# Edits to an antibody Fv against a hemerythrin-like protein

The target was a hemerythrin-like domain-containing protein from Archangiaceae. The site lay on its helices and an adjoining loop, and the binder was an antibody Fv with a heavy chain (HC) and a light chain (LC). All structures and binding outcomes described here were computed rather than measured.

Target sequence: MGPFEMLSGKQRELLACFEALAPGEDGLPPPGRVEEMLEELWLHVRLTERHLQPLVVRVEGQARALQEAEVLLAMHELMAELEWFPRGSLEWQVRLMALEDAALAHVRSLELQLFPRFAEALDAREQSDLVRGVAATREELWMEMRRSQSVFRALDQTDSCLI

Starting design: VH: EVQLVQSGAEVKKPGSSVKVSCKASGGIFRYQSLSWVRQAPGQGLEWMGVIFPLFERTDYAQKFQGRVTITADESTSTAYMELSSLRSEDTAVYYCARAEKTDSGPYIDYWGQGTLVTVSS VL: NFMLTQPHSVSESPGKTVTISCTRSSGSIGGFPVQWYQQRPGSAPTTVIYRNNERPSGVPDRFSGSIDSSSNSASLTISGLKTEDEADYYCQSIDSSRPGMVFGGGTKLTVL

Computed backbone of the complex, before any changes:
């Protein structure tokens, strides 16, 4: 499986997190589902910054790379604001909608515009190195995210947003 | 049990800088926001800024923009506040304050013990 | 962006009830949760009310909080006043545009 097929599969999992934000008992997405979405989105943004942004520079040039970096920064800022504003406030709901819109547009841009160009530009060794590098970075970030958790509040019954 | 333990009191000259540390124990450091709040002698509480370690985002009060830098080291669960170009009116007790994420937004659930910074010639 | 205005001082006798007001200058007081902090001399603040009217564990039920939309204010009420309640009290809310906290100016409560 090539790196861009693997990444597209992970992006399906991420988009499933947004679909899983169905209203709960109080008419709002359950807090656990929002937390799972934020964790998966955070991982995606970090992986994109470390492994894909250098490819954007190489293949599309500095102007496109800056444009993509601004999208990633905007998503980071929205995620922090979701942590700050009260769940269910107007400020929170507007930002959740904005984050979903930004994430969908970002995923589509990667799959439709960038991944085909990356697949043409990278040889087989470079694609193999990318697969290994993404997997290693994901494991490192996941371990750091969980390191200080002696009690996982959302772990025992909270599967991935898939299924 | 959550504790916020700050570095000790400091005496500084005008024009220098100070860096105060705040080590958090208990809880999940990266999922929390950490604010710095100061209190000059005989005065009220003044919010200086916040860091969200997970998102590497900081927000500063306008008054301190350009003079304050808030950072965090997740591997040691320690936040830092550095204030530069110190003046005598920066003499204050500096508190770190932790907000646990909740459905209702952040509220401060733990305060550090405070760090007295005295700026004098 | 906005201010929270508190009386500079209030005083009352032991056993009586005191109310400390906190008026928001712009935007709705009910738009964001209001917290209240108690600070005894020489000590760090502690939270006595969060989310307008909720008490952390260990805070006596004689402390209560309320919101009044018509005056755009929050209130901290302490009934059955005790001498140990003598402290400074601060209200706090958040900014609507970006992360940021605003504290009221503080109220010195004297118990005589």

Numbering is sequential along each chain. Binder residues carry an HC or LC label, and unlabelled residues belong to the target.

## Round 1: LC D95Q

LC Asp95, in CDR-L3, only grazed Phe85. With glutamine in its place, the predicted binding outlook was positive, and the variant became the current lead. The glutamine remained equally peripheral, but LC Ser96 came to rest against Glu91, while HC Glu56 lost its packing on Arg46. Removing a negative charge may have helped the loop approach the acidic Glu91.

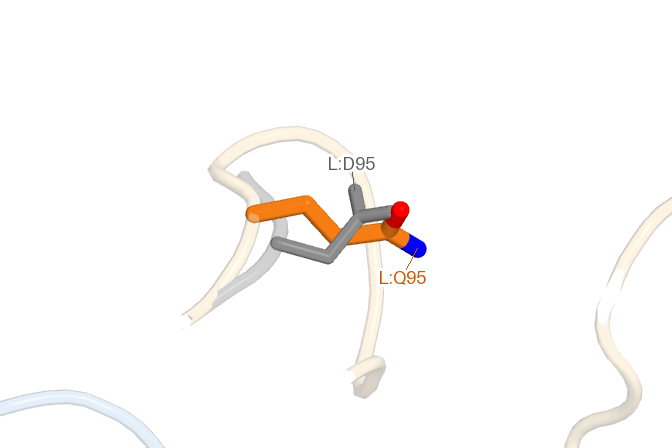
LC D95Q, with the old side chain gray and the new one orange; target residues, blue in other close-ups, are too distant to appear. Throughout, dashed lines are the polar contacts of just the one model drawn; the text goes by what most predictions agree on, which may be fewer bonds.

## Round 2: HC G105Y

HC Gly105, in CDR-H3, lightly touched Trp84 and Pro86. Under HC G105Y, modelled binding was far worse than that of the current lead. The tyrosine packed against Pro86, but the backbone hydrogen bond between HC Asp103 and Arg87 disappeared, as did the LC Ser96 contact with Glu91. The loop probably needed glycine's small size or flexibility.

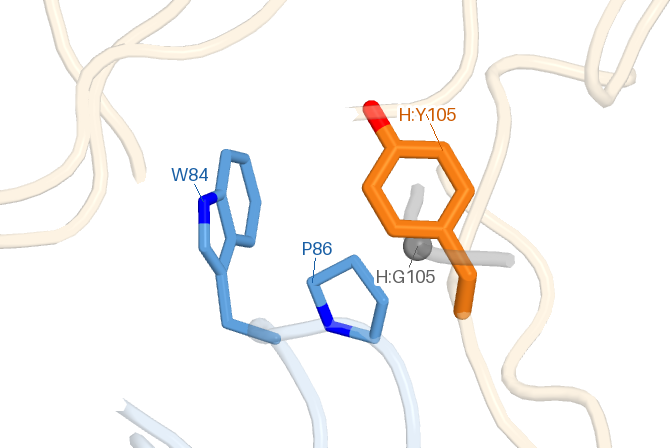
HC G105Y with target Trp84 and Pro86.

## Round 3: LC I94V

LC Ile94, in CDR-L3, lay against Trp84. Introducing valine decreased the predicted affinity, so isoleucine stayed. Valine still reached Trp84, and HC Ile28 gained a contact with Arg147. Being one carbon smaller, valine probably covered the indole ring less fully.

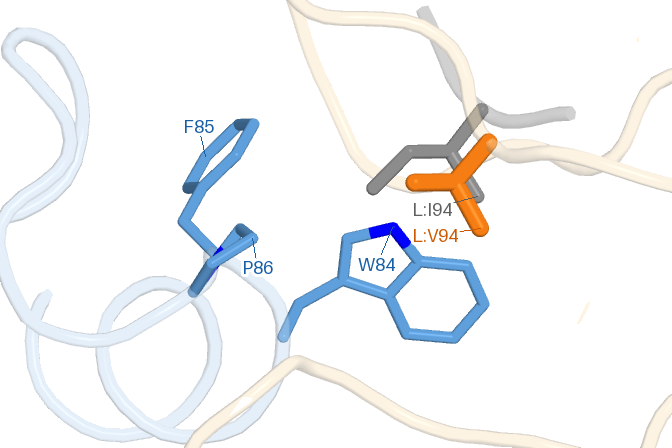
LC I94V with target Trp84, Phe85 and Pro86.

## Round 4: LC P99L

LC Pro99, in CDR-L3, contacted Glu81 and Trp84. The leucine variant was predicted to preserve affinity and was not carried forward. Leucine kept both contacts and added Phe85, while HC Val50 met Trp84 and HC Ile28 met Arg147. The proline ring appeared dispensable, although the extra packing brought no evident benefit.

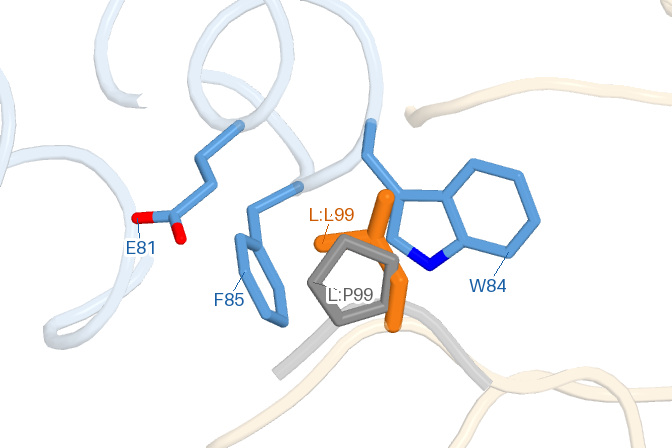
LC P99L with target Glu81, Trp84 and Phe85.

## Round 5: LC I94L

This edit replaced LC Ile94, which packed against Trp84, with its isomer leucine. The computed outlook was neutral, and the current lead stood. Leucine retained the Trp84 contact, though HC Arg57 lost its contact with Ala80. Together with the valine result, this suggested that hydrophobic volume mattered more here than branching.

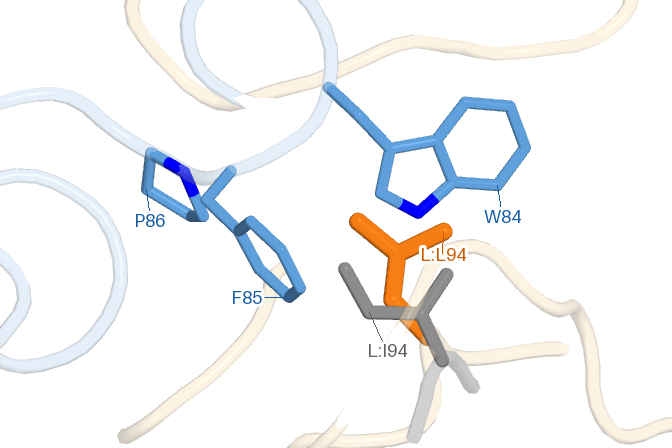
LC I94L with target Trp84, Phe85 and Pro86.

## Round 6: LC R98H

LC Arg98, in CDR-L3, made only glancing contact with Phe85 and Arg95. Under LC R98H, predicted binding was essentially unaffected, and arginine was retained. Histidine brushed Phe85 alone, consistent with a side chain at the rim that contributed little.

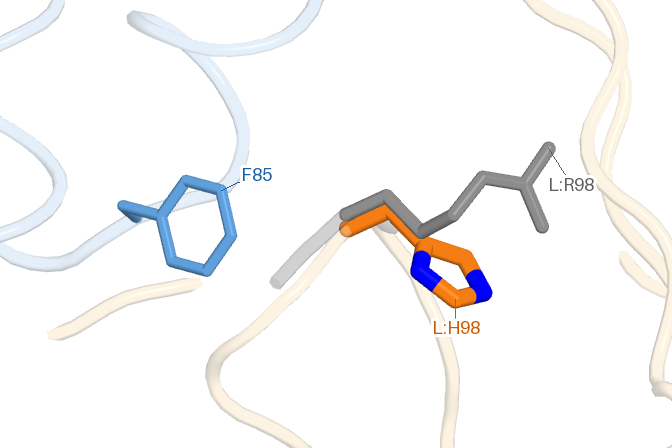
LC R98H with target Phe85.

## Round 7: LC P99W

LC Pro99 sat against Glu81 and Trp84. Introducing tryptophan sharply decreased the predicted affinity, and the edit was dropped. The new ring contacted Ala80, Glu81 and Trp84 and hydrogen-bonded to Glu81. However, LC Ser96 left Glu91, and the LC Ser97 backbone lost its hydrogen bond to Arg95. Since leucine had been tolerated, the greater bulk probably displaced CDR-L3.

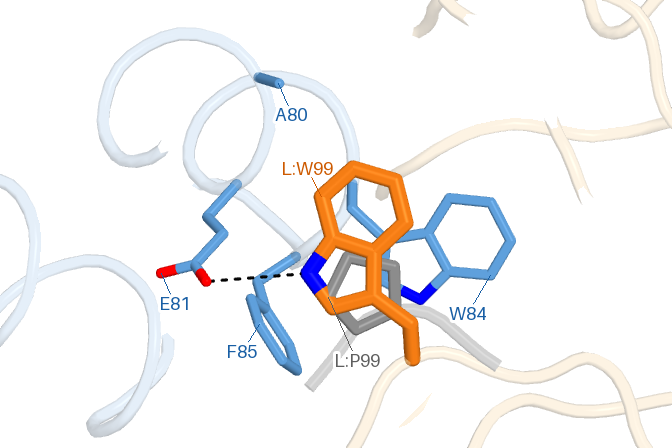
LC P99W with target Ala80, Glu81, Trp84 and Phe85.

## Round 8: HC F55Y

HC Phe55, in CDR-H2, nestled among Trp42, His76, Met79, Ala80 and Glu83. The tyrosine variant was computed to be affinity-enhancing and became the current lead. Tyrosine kept most of that packing and hydrogen-bonded to Glu83, while its backbone bonded to His76. HC Arg30 also packed against Glu144. The hydroxyl likely supplied a partner for the acidic edge of a largely hydrophobic patch.

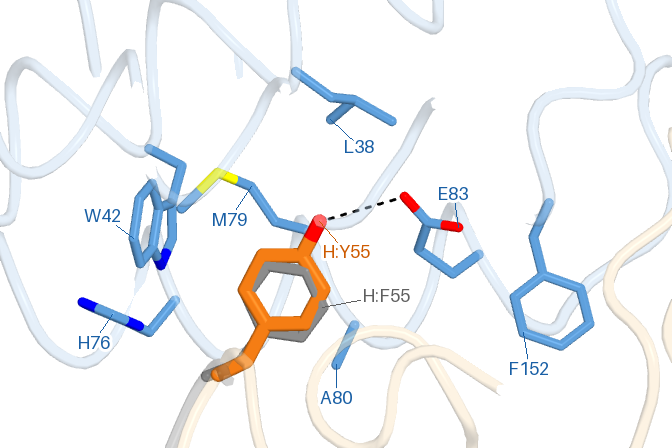
HC F55Y with target residues including Trp42, His76, Met79, Ala80 and Glu83.

## Round 9: LC R98Y

LC Arg98, on the fringe of Phe85 and Arg95, was changed to tyrosine. The predicted outlook was neutral, leaving the current lead in place. Tyrosine only skimmed Trp84 and Phe85, and contacts shifted around HC Arg30 and HC Tyr31. As with histidine, the side chain seemed too peripheral to matter.

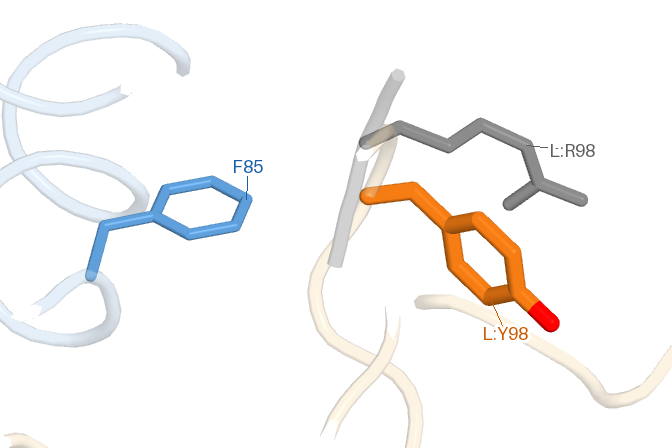
LC R98Y with target Phe85.

## Round 10: HC R57I

HC Arg57, in CDR-H2, packed along Glu77, Ala80 and Glu81, forming a salt bridge with Glu81 and a hydrogen bond to the Glu77 backbone. Under HC R57I, modelled binding was better, and this variant became the current lead. Isoleucine gave up both polar interactions and lay against His76, Glu77 and Ala80, while HC Asp59 ended up near the like-charged Glu81. Compact nonpolar packing may have outweighed these costs, because arginine is expensive to desolvate and immobilize.

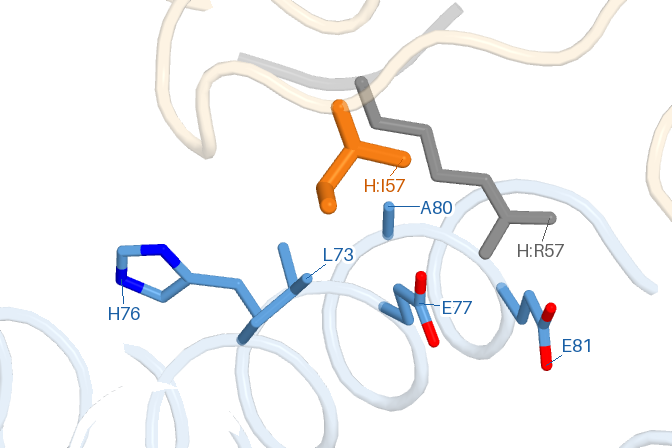
HC R57I with target Leu73, His76, Glu77, Ala80 and Glu81.

## Round 11: HC V50W

HC Val50, in CDR-H2, just reached Trp84. Introducing tryptophan lowered the computed affinity, so valine was kept. The indole packed against Ala80 and Trp84, but HC Phe52 lost those same partners and met Glu83 instead. HC Asp103 also lost its packing on Arg87. The large ring apparently crowded out a well-placed neighbour.

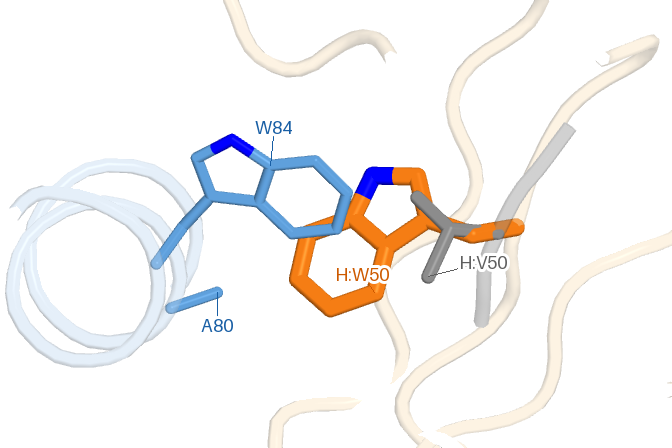
HC V50W with target Ala80 and Trp84.

## Round 12: LC M101V

LC Met101, in CDR-L3, rested on Trp84. The valine variant was predicted to be strongly affinity-lowering and was set aside. The Fv adopted a different pose, in which the valine touched Leu90. A short, branched side chain probably could not match methionine's reach toward Trp84.

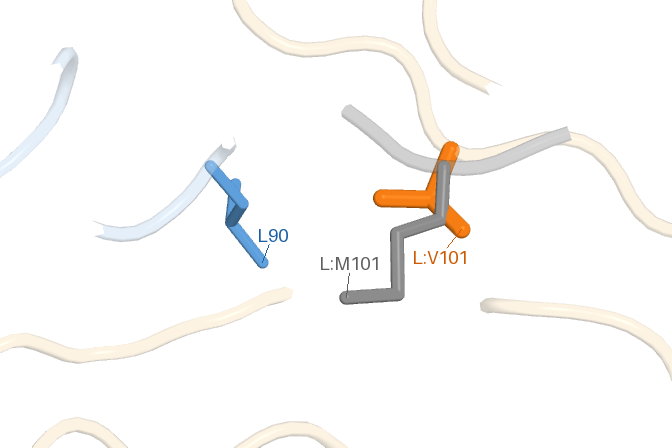
LC M101V with target Leu90, the old binder laid onto the new pose.

## Round 13: HC P106W

HC Pro106, in CDR-H3, also packed against Trp84. With tryptophan there, the predicted outlook was strongly negative, and proline stayed. The variant could not be placed reliably on the target, so no contacts were available to explain the result. A clash or an altered loop shape was plausible.

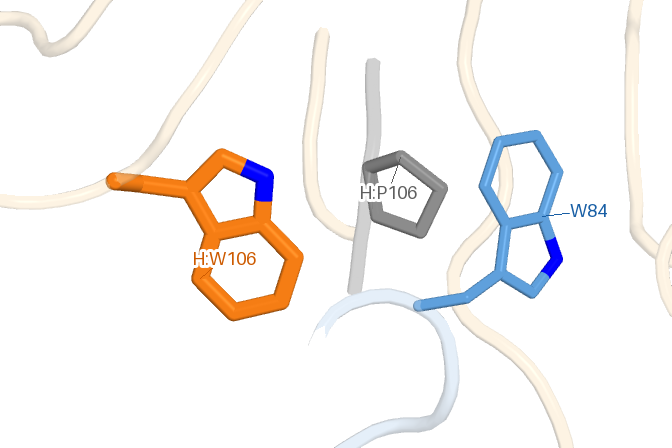
HC P106W with target Trp84, the variant laid onto the earlier design's pose.

## Round 14: HC S104K

HC Ser104, in CDR-H3, had marginal contact with Pro86. Under HC S104K, computed binding was about the same, and the edit was not adopted. Lysine engaged Pro86 no more closely, suggesting that its added length and charge faced solvent.

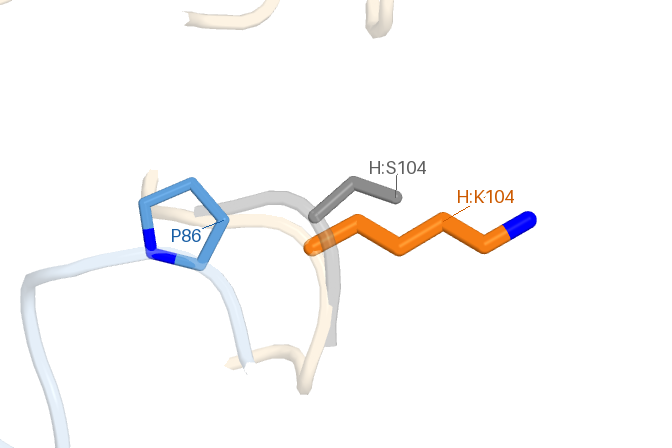
HC S104K with target Pro86.

## Round 15: LC P99I

LC Pro99 still contacted Glu81 and Trp84. Introducing isoleucine left the predicted affinity essentially unchanged, and the current lead was retained. Both contacts persisted, and HC Asp59 was no longer close to Glu81. Like leucine, this medium-sized aliphatic residue appeared to fit the available space.

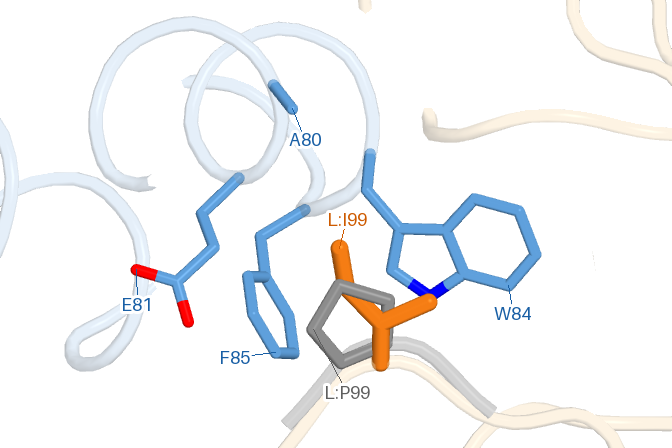
LC P99I with target Ala80, Glu81, Trp84 and Phe85.

## Round 16: HC D103E

HC Asp103, in CDR-H3, lay against Arg87, and their backbones shared a hydrogen bond. The glutamate variant was modelled as affinity-preserving and was not taken forward. It kept both interactions and also reached Pro31. The backbone bond, which both acids could make, probably mattered more than side-chain length.

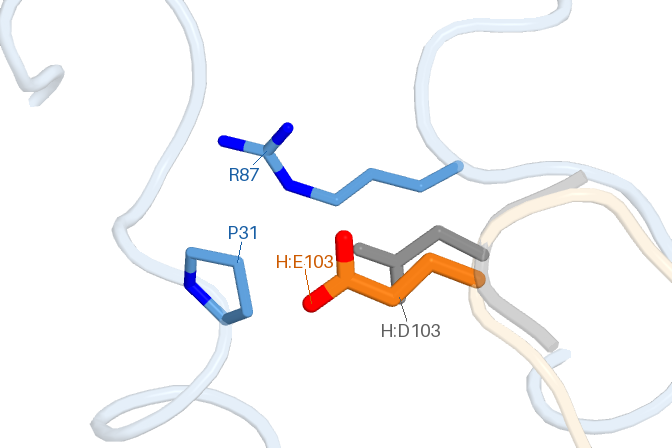
HC D103E with target Pro31 and Arg87.

## LC D95Q, HC F55Y and HC R57I combined

The best design carried these three edits. It was predicted to bind far better than the starting design, and its interface was modelled with confidence.

Final design: VH: EVQLVQSGAEVKKPGSSVKVSCKASGGIFRYQSLSWVRQAPGQGLEWMGVIFPLYEITDYAQKFQGRVTITADESTSTAYMELSSLRSEDTAVYYCARAEKTDSGPYIDYWGQGTLVTVSS VL: NFMLTQPHSVSESPGKTVTISCTRSSGSIGGFPVQWYQQRPGSAPTTVIYRNNERPSGVPDRFSGSIDSSSNSASLTISGLKTEDEADYYCQSIQSSRPGMVFGGGTKLTVL

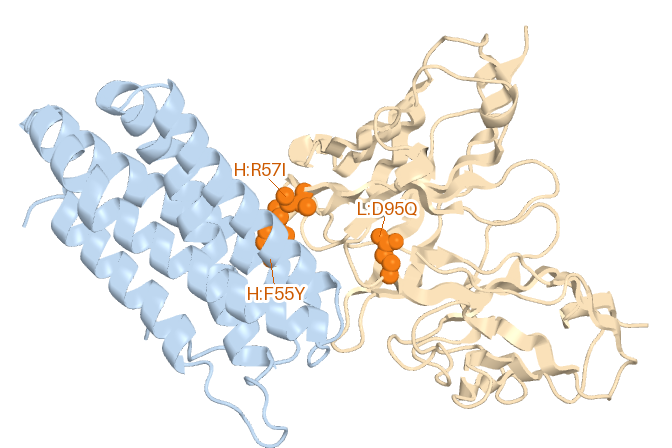
The final complex, with the target pale blue, the binder pale orange and side chains that differ from the start as orange spheres.

## What the predictions favored

The predictions favored a hydrophobic enclosure of the target's Trp84, formed by HC Phe52, HC Pro106, LC Ile94, LC Pro99 and LC Met101. Side-chain size appeared decisive: isoleucine or leucine outperformed valine at LC 94, methionine far outperformed valine at LC 101, and proline, leucine and isoleucine all suited LC 99.

Along the helix from His76 to Glu83, they favored tyrosine at HC 55, pairing aromatic packing with a hydrogen bond, and nonpolar isoleucine over arginine at HC 57. Neutral glutamine was preferred to aspartate at LC 95, whereas the rim positions LC 98 and HC 104 tolerated the replacements tried.

The changes to avoid were shortening the side chains around Trp84 and placing large aromatics at HC 50, HC 105, HC 106 or LC 99. Where such rings could be modelled, they gained contacts at the expense of existing ones, notably the HC Phe52 packing and the bonds from the binder's backbone to Arg87 and Arg95.